The target is the bacterial HicB-like antitoxin of toxin-antitoxin system domain-containing protein.

Target sequence: MVKKIDRNILNYRVIIEKERYENGKIVYSASCPTLGVFDYGDSIEKALKGIKQGIEGVIEFLTEQGKEIPVDYPEESIVTFTQIRVPEKTARLAVA

Starting minibinder: SELDEILELMDEVEKSENPEEFVIKLKKFKKRVAASDDKELRKLVKEGGIPKGLTLLEFSEGGDPEVFKNMKEKAKNFKEILSKYVEKKNQ

The predicted pose of the binder on its target:
Amino acid sequence: MVKKIDRNILNYRVIIEKERYENGKIVYSASCPTLGVFDYGDSIEKALKGIKQGIEGVIEFLTEQGKEIPVDYPEESIVTFTQIRVPEKTARLAVA
Amino acid sequence: SELDEILELMDEVEKSENPEEFVIKLKKFKKRVAASDDKELRKLVKEGGIPKGLTLLEFSEGGDPEVFKNMKEKAKNFKEILSKYVEKKNQ
Repeated sequence: MVKKIDRNILNYRVIIEKERYENGKIVYSASCPTLGVFDYGDSIEKALKGIKQGIEGVIEFLTEQGKEIPVDYPEESIVTFTQIRVPEKTARLAVA
Repeated sequence: SELDEILELMDEVEKSENPEEFVIKLKKFKKRVAASDDKELRKLVKEGGIPKGLTLLEFSEGGDPEVFKNMKEKAKNFKEILSKYVEKKNQ
């Protein structure tokens, strides 16, 4: 095994959501569904930095345990929104 | 106080009885820290070796129960660090 070629780039989708905490502060959540990783920050940049460090930690942990590492394949995936029309008064909608 | 509240949240993480509870409590803790203006606290949490937010339910249902034990040990270690920080700030 040649270690000088282990420039492995793994891809993971990350979902960032803007949230309001009870004290009125804006908090950004970051989540990586593929690894079940999450973090929070007071800015998008900090949430991204935190989730990236979390992903790296999970990969290190799985490697130490000898477990297979789940990955995303961005070229084989599309992340989008879809619209659903529902009957009037069918659902209670969460308010952000 | 804010610091006492945050320490209590970390105590709840450490005392979790199962992976689902652990993840819920850890999310609550991390979200509360992110809402704090205390930059020294946020740095302490980022660098303190607490679990990085694994979804333990996924690992428990198909994984090794020792994962949960390892995560609780990390939480216990960080709670000790956090307790010292809170004690220092209260003096």

All structures and binding changes here are computational predictions, and none has been checked by measurement.

## Variant 1: L54V

Relative to the starting sequence, L54V is predicted to bind better. In this binder loop, leucine packs against target V58, whereas valine only grazes target G36. Elsewhere, the backbone of binder A35 gains a hydrogen bond to target N23. The shorter side chain may let the binder settle more comfortably. This variant becomes the parent sequence.

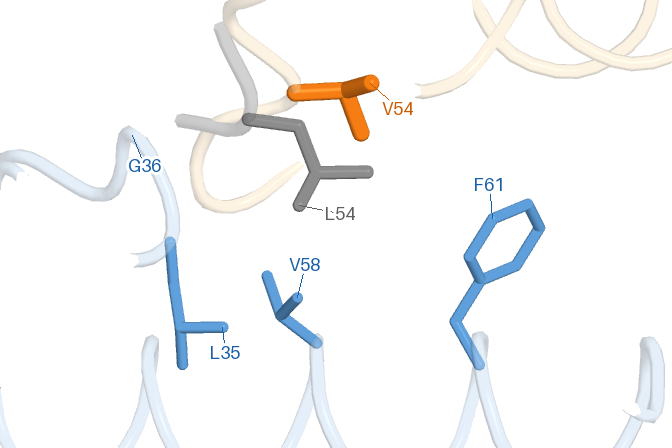
L54V, with the old side chain in gray, the new one in orange, and target L35, G36, V58 and F61 in blue. Here and below, any dashes link polar atoms that lie close in one sampled model; the text goes by what most predictions agree on, which may be fewer bonds.

## Variant 2: A34V and F59M

This variant is predicted to keep the affinity of the parent sequence. A34, in the binder's second helix, rests against target V27, Y40 and G41. Valine keeps all three and reaches target D42, though binder K30 loses its salt bridge to target D39. Neither residue at loop position 59 makes a lasting contact. A small nonpolar replacement at 34 seems tolerable, but neither edit is kept.

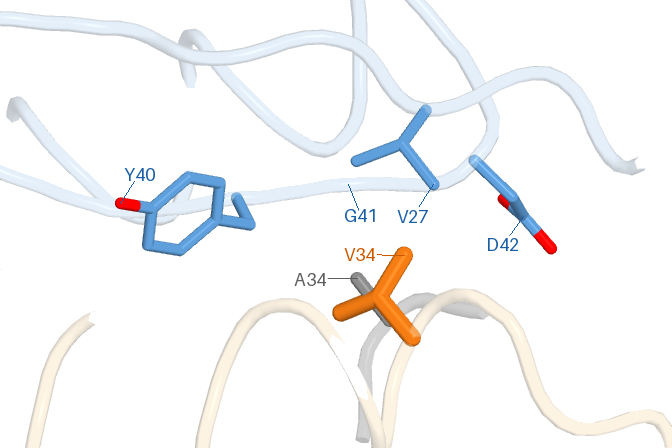
A34V with target V27, Y40, G41 and D42.

## Variant 3: A34D

With A34D, the modelled interaction is greatly weakened, and no reliable bound arrangement emerges. Aspartate would put a charge on the largely nonpolar patch that alanine covers, close to acidic target D39 and D42. Both the cost of shedding water and repulsion could contribute.

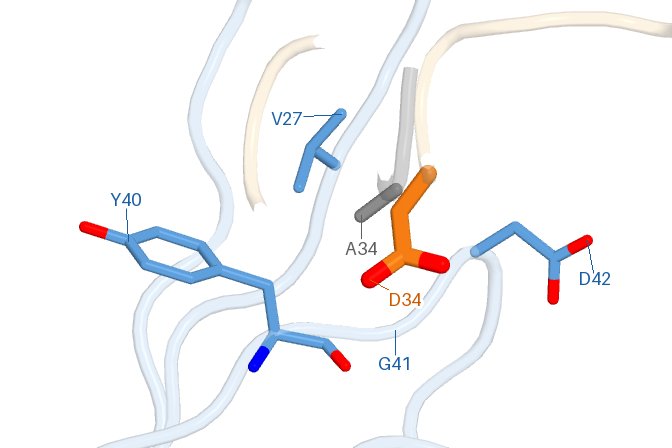
A34D with target V27, Y40, G41 and D42.

## Variant 4: A35P

A35P is predicted to be a large setback. Alanine, also in the second helix, touches target Y21 and bonds through its backbone to target N23. Proline keeps Y21, adds target K25 and V27, and moves the backbone bond to K25, while binder K46 pairs with target D39. Despite the added contacts, proline lacks an amide hydrogen and may distort the helix.

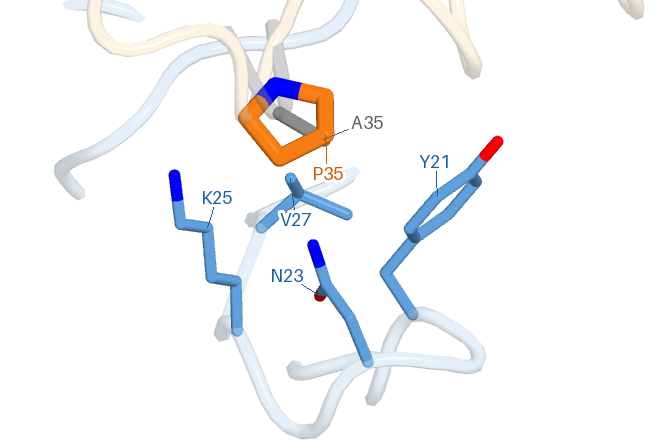
A35P with target Y21, N23, K25 and V27.

## Variant 5: L26P and K46P

The predicted effect of L26P with K46P is much weaker binding. Binder position 26 still touches target F38, and position 46 is no longer near the like charge of target K49. However, the binder shifts, losing its V23 contact with target F38 and its A35 bond to target N23. Prolines in the second and third helices plausibly disrupt the fold, though their shares cannot be separated.

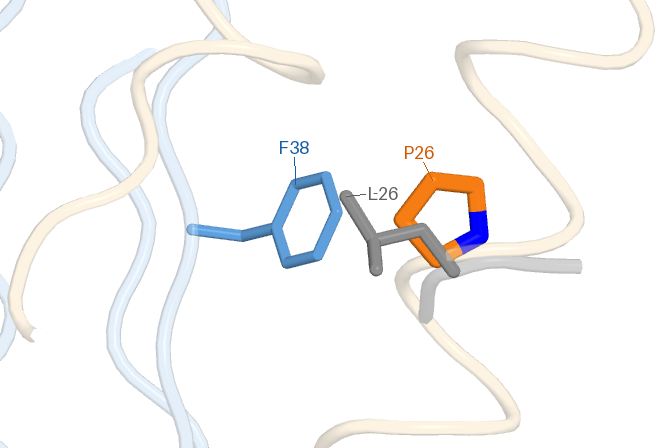
L26P with target F38.

## Variant 6: K31E

Relative to the parent sequence, K31E is expected to bind far worse. This second-helix lysine lies against target Y21 and Y40 and forms a salt bridge with target E19. Glutamate still touches both tyrosines but sets a negative charge beside E19, and binder A35 loses its bond to target N23. Turning attraction into repulsion is the most natural explanation.

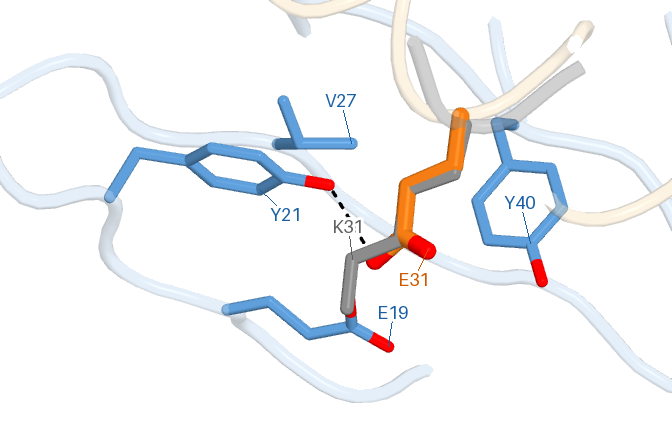
K31E with target E19, Y21, V27 and Y40.

## Variant 7: A35Y and K52Q

This variant is expected to lose affinity. Tyrosine keeps the contact with target Y21 and hydrogen bonds to target N23, but the backbone bond moves to target K25. Binder loop position 52 touches target G54 either way. Binder R32 leaves Y21, and binder K30 trades its salt bridge with target D39 for a bond to the backbone of target F38. The bulky ring may displace its neighbors, although K52Q could contribute.

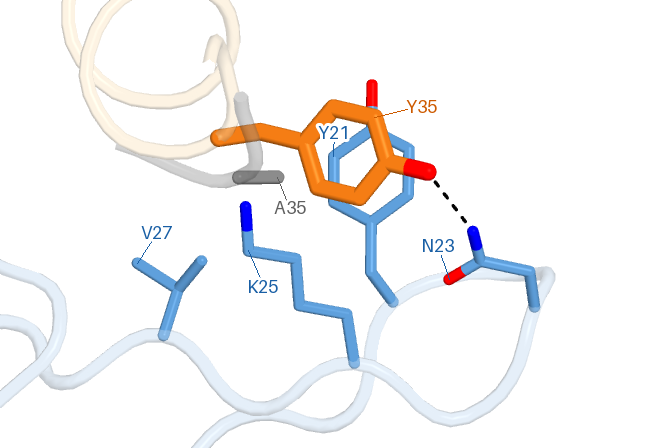
A35Y with target Y21, N23, K25 and V27.

## Variant 8: V54I

With V54I, the modelled interaction is preserved. Valine only brushes target G36, and isoleucine adds an equally faint touch on target L35. The extra carbon apparently finds little to pack against, and the parent sequence keeps valine.

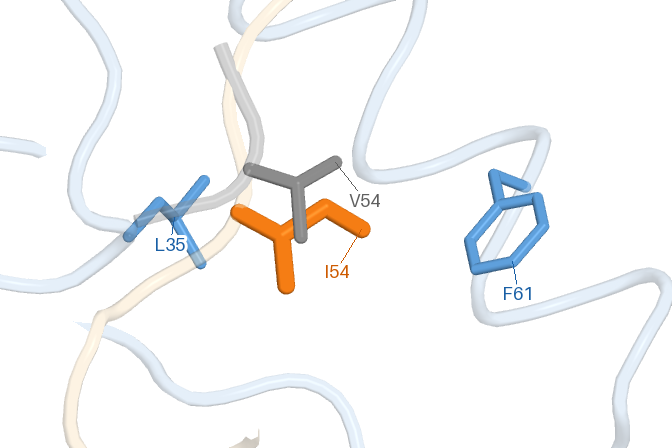
V54I with target L35 and F61.

## Variant 9: A35G

A35G is expected to be a major setback. Without the methyl group, the contact with target Y21 disappears, and the backbone bond switches from target N23 to K25. Binder T55 gains a contact with target L35, evidently too little to compensate. Glycine's flexibility may also loosen the helix.

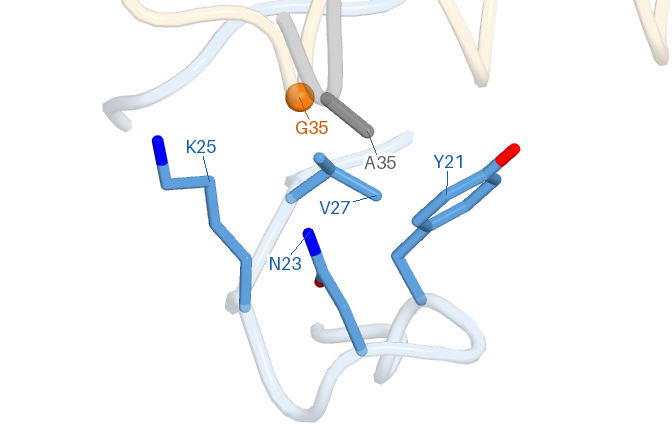
A35G with target Y21, N23, K25 and V27.

## Variant 10: R42Q

The predicted effect of R42Q is stronger binding. Arginine, in the binder's third helix, forms a salt bridge with target D42 but sits near positive target K46. Glutamine hydrogen bonds to D42 without that repulsion. Binder K39 takes over the salt bridge, although it too comes near target K46. The gain may come from giving D42 two partners. This is the new parent sequence.

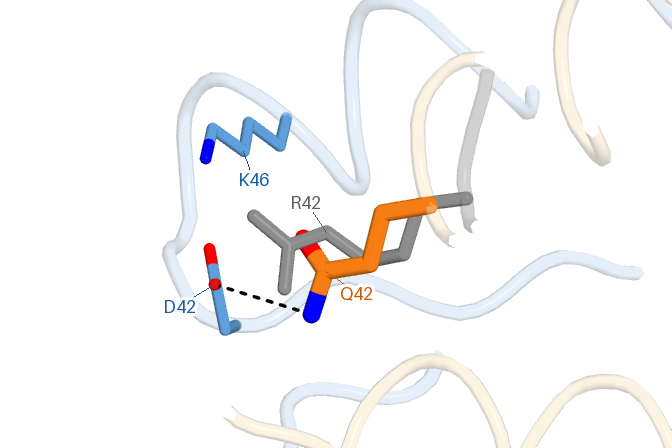
R42Q with target D42 and K46.

## Variant 11: A34R

Relative to the parent sequence, A34R is predicted to bind much worse, and the complex cannot be modelled with confidence. Arginine is presumably too long and too polar for alanine's place against target V27, Y40 and G41. Since aspartate also fares badly, this site seems to reject either charge.

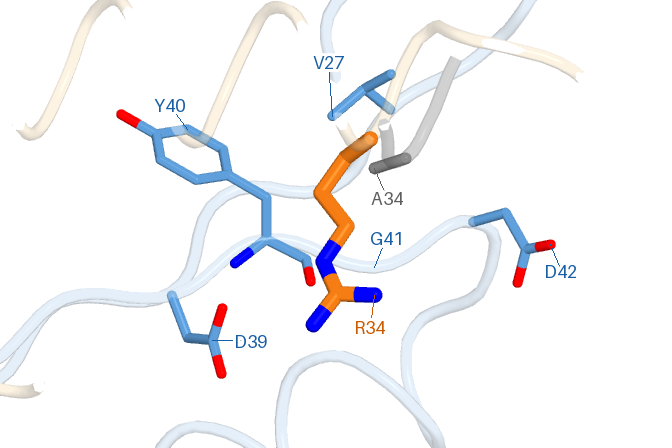
A34R with target V27, D39, Y40, G41 and D42.

## Variant 12: A35S

The A35S variant is predicted to lose affinity. Serine still touches target Y21, but the backbone bond to target N23 is gone. Although close to alanine in size, serine is more polar and less favorable in a helix, which may unsettle the local geometry.

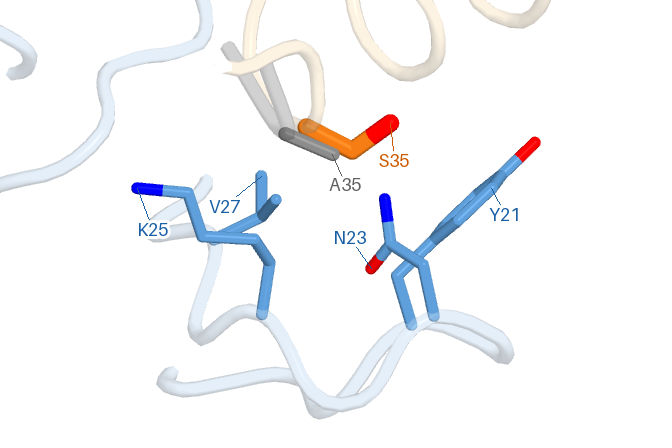
A35S with target Y21, N23, K25 and V27.

## Variant 13: A35I

With A35I, the modelled interaction is weakened. Isoleucine touches target Y21, K25 and V27, and its backbone bonds to K25 instead of N23. Meanwhile binder A34, Q42 and T55 lose contacts with target V27, D42 and G36, respectively. Extra packing at one spot seems to cost the fit elsewhere.

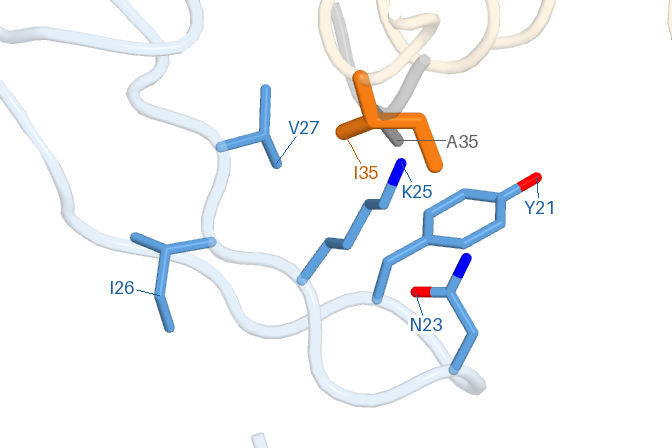
A35I with target Y21, N23, K25, I26 and V27.

## Variant 14: D37Q and Q42N

D37Q with Q42N is predicted to be a setback. Binder loop residue D37 gives up its salt bridge to target K25, and the glutamine rests on target D42 instead. Asparagine at 42, one carbon shorter than before, no longer bonds to D42. Binder A35 also loses its bond to target N23. Either edit could be responsible.

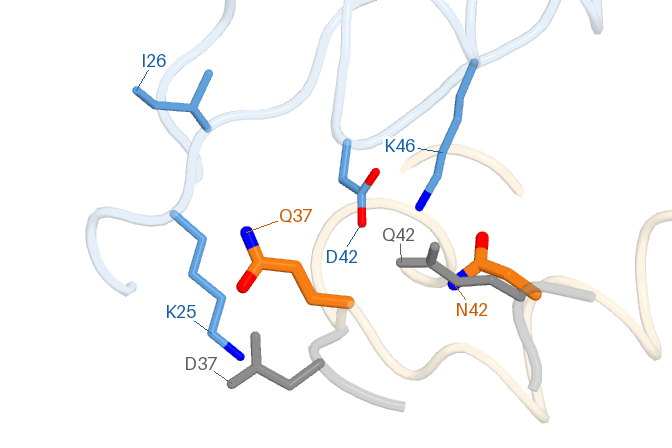
D37Q and Q42N with target K25, I26, D42 and K46.

## Variant 15: E58L

E58L is expected to make binding neither stronger nor weaker. Both side chains in this binder loop lie against target F61. Leucine might suit the ring better, but binder K27 loses target Y40 and binder K30 loses target D39, perhaps cancelling any benefit. The parent sequence stays as it is.

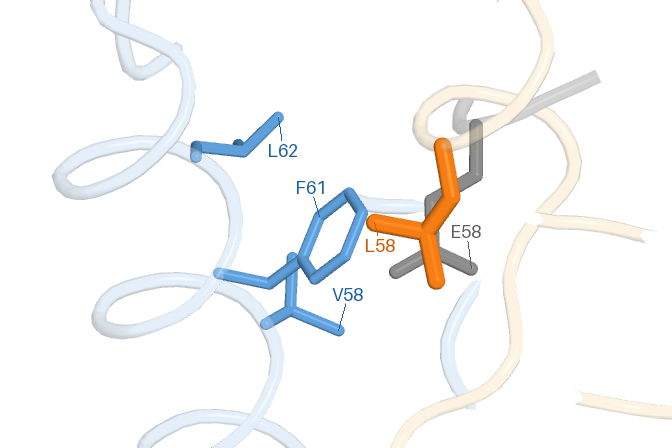
E58L with target V58, F61 and L62.

## Variant 16: T55S and E58Q

Relative to the parent sequence, this variant is predicted to bind better. Binder loop residue T55 hydrogen bonds to the backbone of target L35 and G36. Serine keeps the L35 bond and packs against target V58 instead of G36. Binder Q58 stays on target F61, and binder L57 gains target L62. A smaller, less charged loop may sit closer to this hydrophobic surface, but neither edit is tested alone. Both enter the parent sequence.

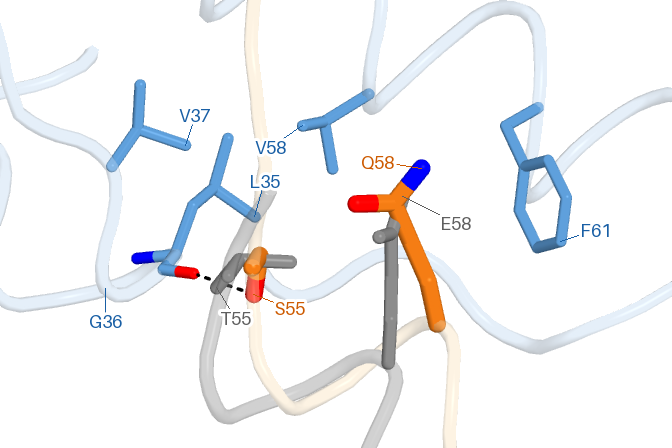
T55S and E58Q with target L35, G36, V37, V58 and F61.

## Variant 17: A34D and L57T

This variant is expected to lose much of its affinity. Aspartate loses target V27 and sits near negative target D39. In the loop, threonine keeps none of leucine's contacts with target L35, L62 and P70. Binder Q42 and S60 also lose their hydrogen bonds. A34D alone is already very damaging, so the cost of L57T is unclear.

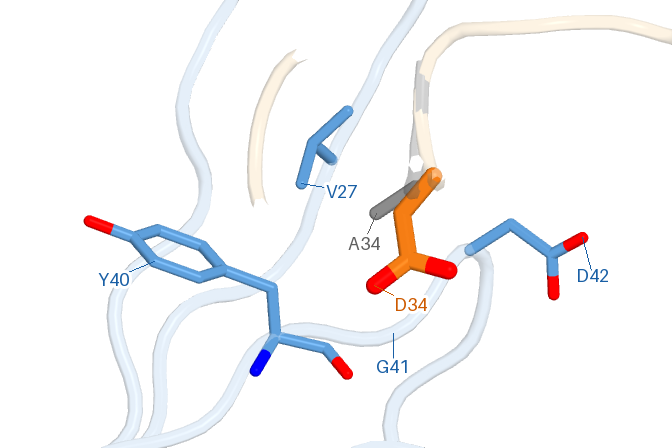
A34D with target V27, Y40, G41 and D42.

## Variant 18: K27M

With K27M, the modelled interaction is weakened. This second-helix lysine spans target F38 and Y40, whereas methionine touches only F38. Binder V23 and L26 also lose F38, and binder K30 loses Y40. Lysine's long chain and terminal charge may suit these aromatic rings and help seat the whole helix.

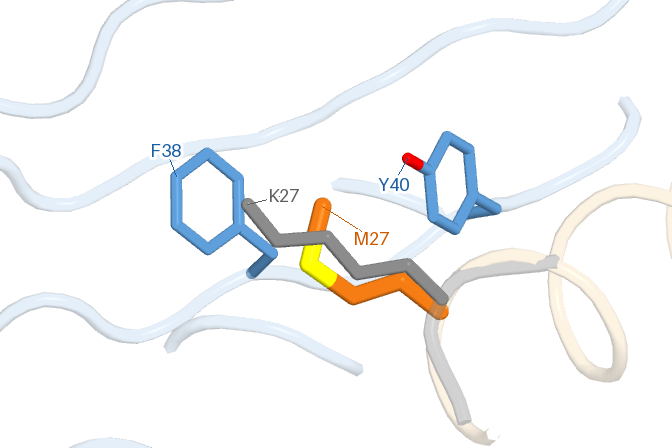
K27M with target F38 and Y40.

## Variant 19: Q58E and S60K

Q58E with S60K is expected to be a setback. Glutamate still touches target F61, but lysine at binder loop position 60 loses serine's hydrogen bond to target K67, which it may repel. Binder L57 also lets go of target L62. The two edits' effects cannot be separated, and neither is kept.

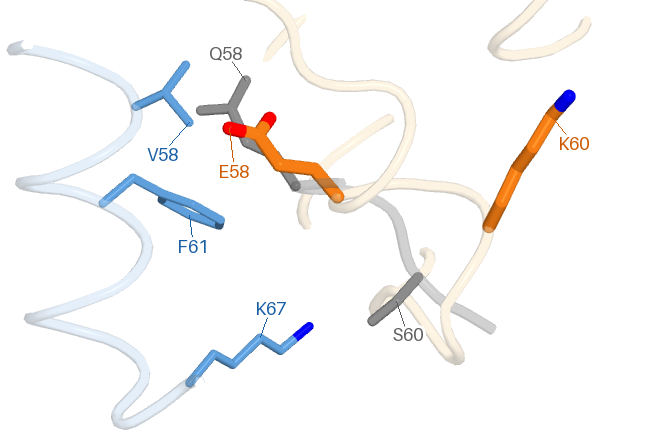
Q58E and S60K with target V58, F61 and K67.

## The resulting design

The best design is variant 16, carrying R42Q, L54V, T55S and E58Q. It is predicted to bind far better than the starting sequence, with a confidently modelled interface.

Final sequence: SELDEILELMDEVEKSENPEEFVIKLKKFKKRVAASDDKELQKLVKEGGIPKGVSLLQFSEGGDPEVFKNMKEKAKNFKEILSKYVEKKNQ

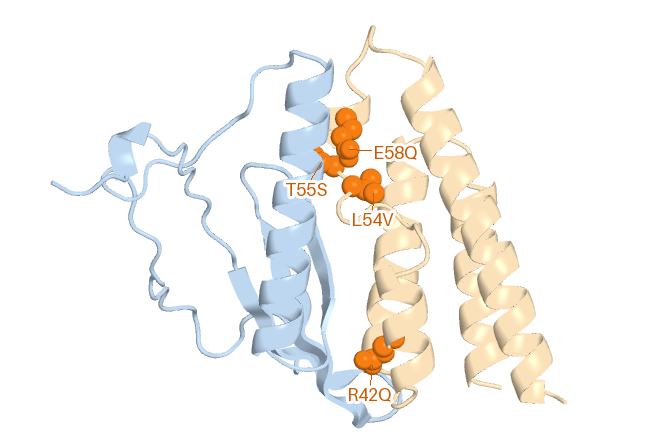
The final complex, with the target in pale blue, the binder in pale orange and the changed side chains as orange spheres.

## What the target wants

The predictions favor an intact second helix across target Y21, F38 and Y40. Binder V23, L26 and K27 cover F38, with lysine preferred over methionine at 27. Binder K30 and K31 lie on Y40 and pair with target D39 and E19, respectively. Position 34 needs a small nonpolar side chain, and at 35 alanine beats every replacement tried.

Beyond that helix, the favored arrangement pairs binder D37 with target K25, and binder K39 and Q42 with target D42. The later loop does best with valine or isoleucine at 54 and with S55 and Q58 together. Binder L57 rests on target L35, L62 and P70, and binder S60 bonds to target K67.

The predictions argue against prolines in these helices, either charge at 34 and a negative charge at 31. They also discourage adding bulk at 35, where extra contacts never bring better modelled binding.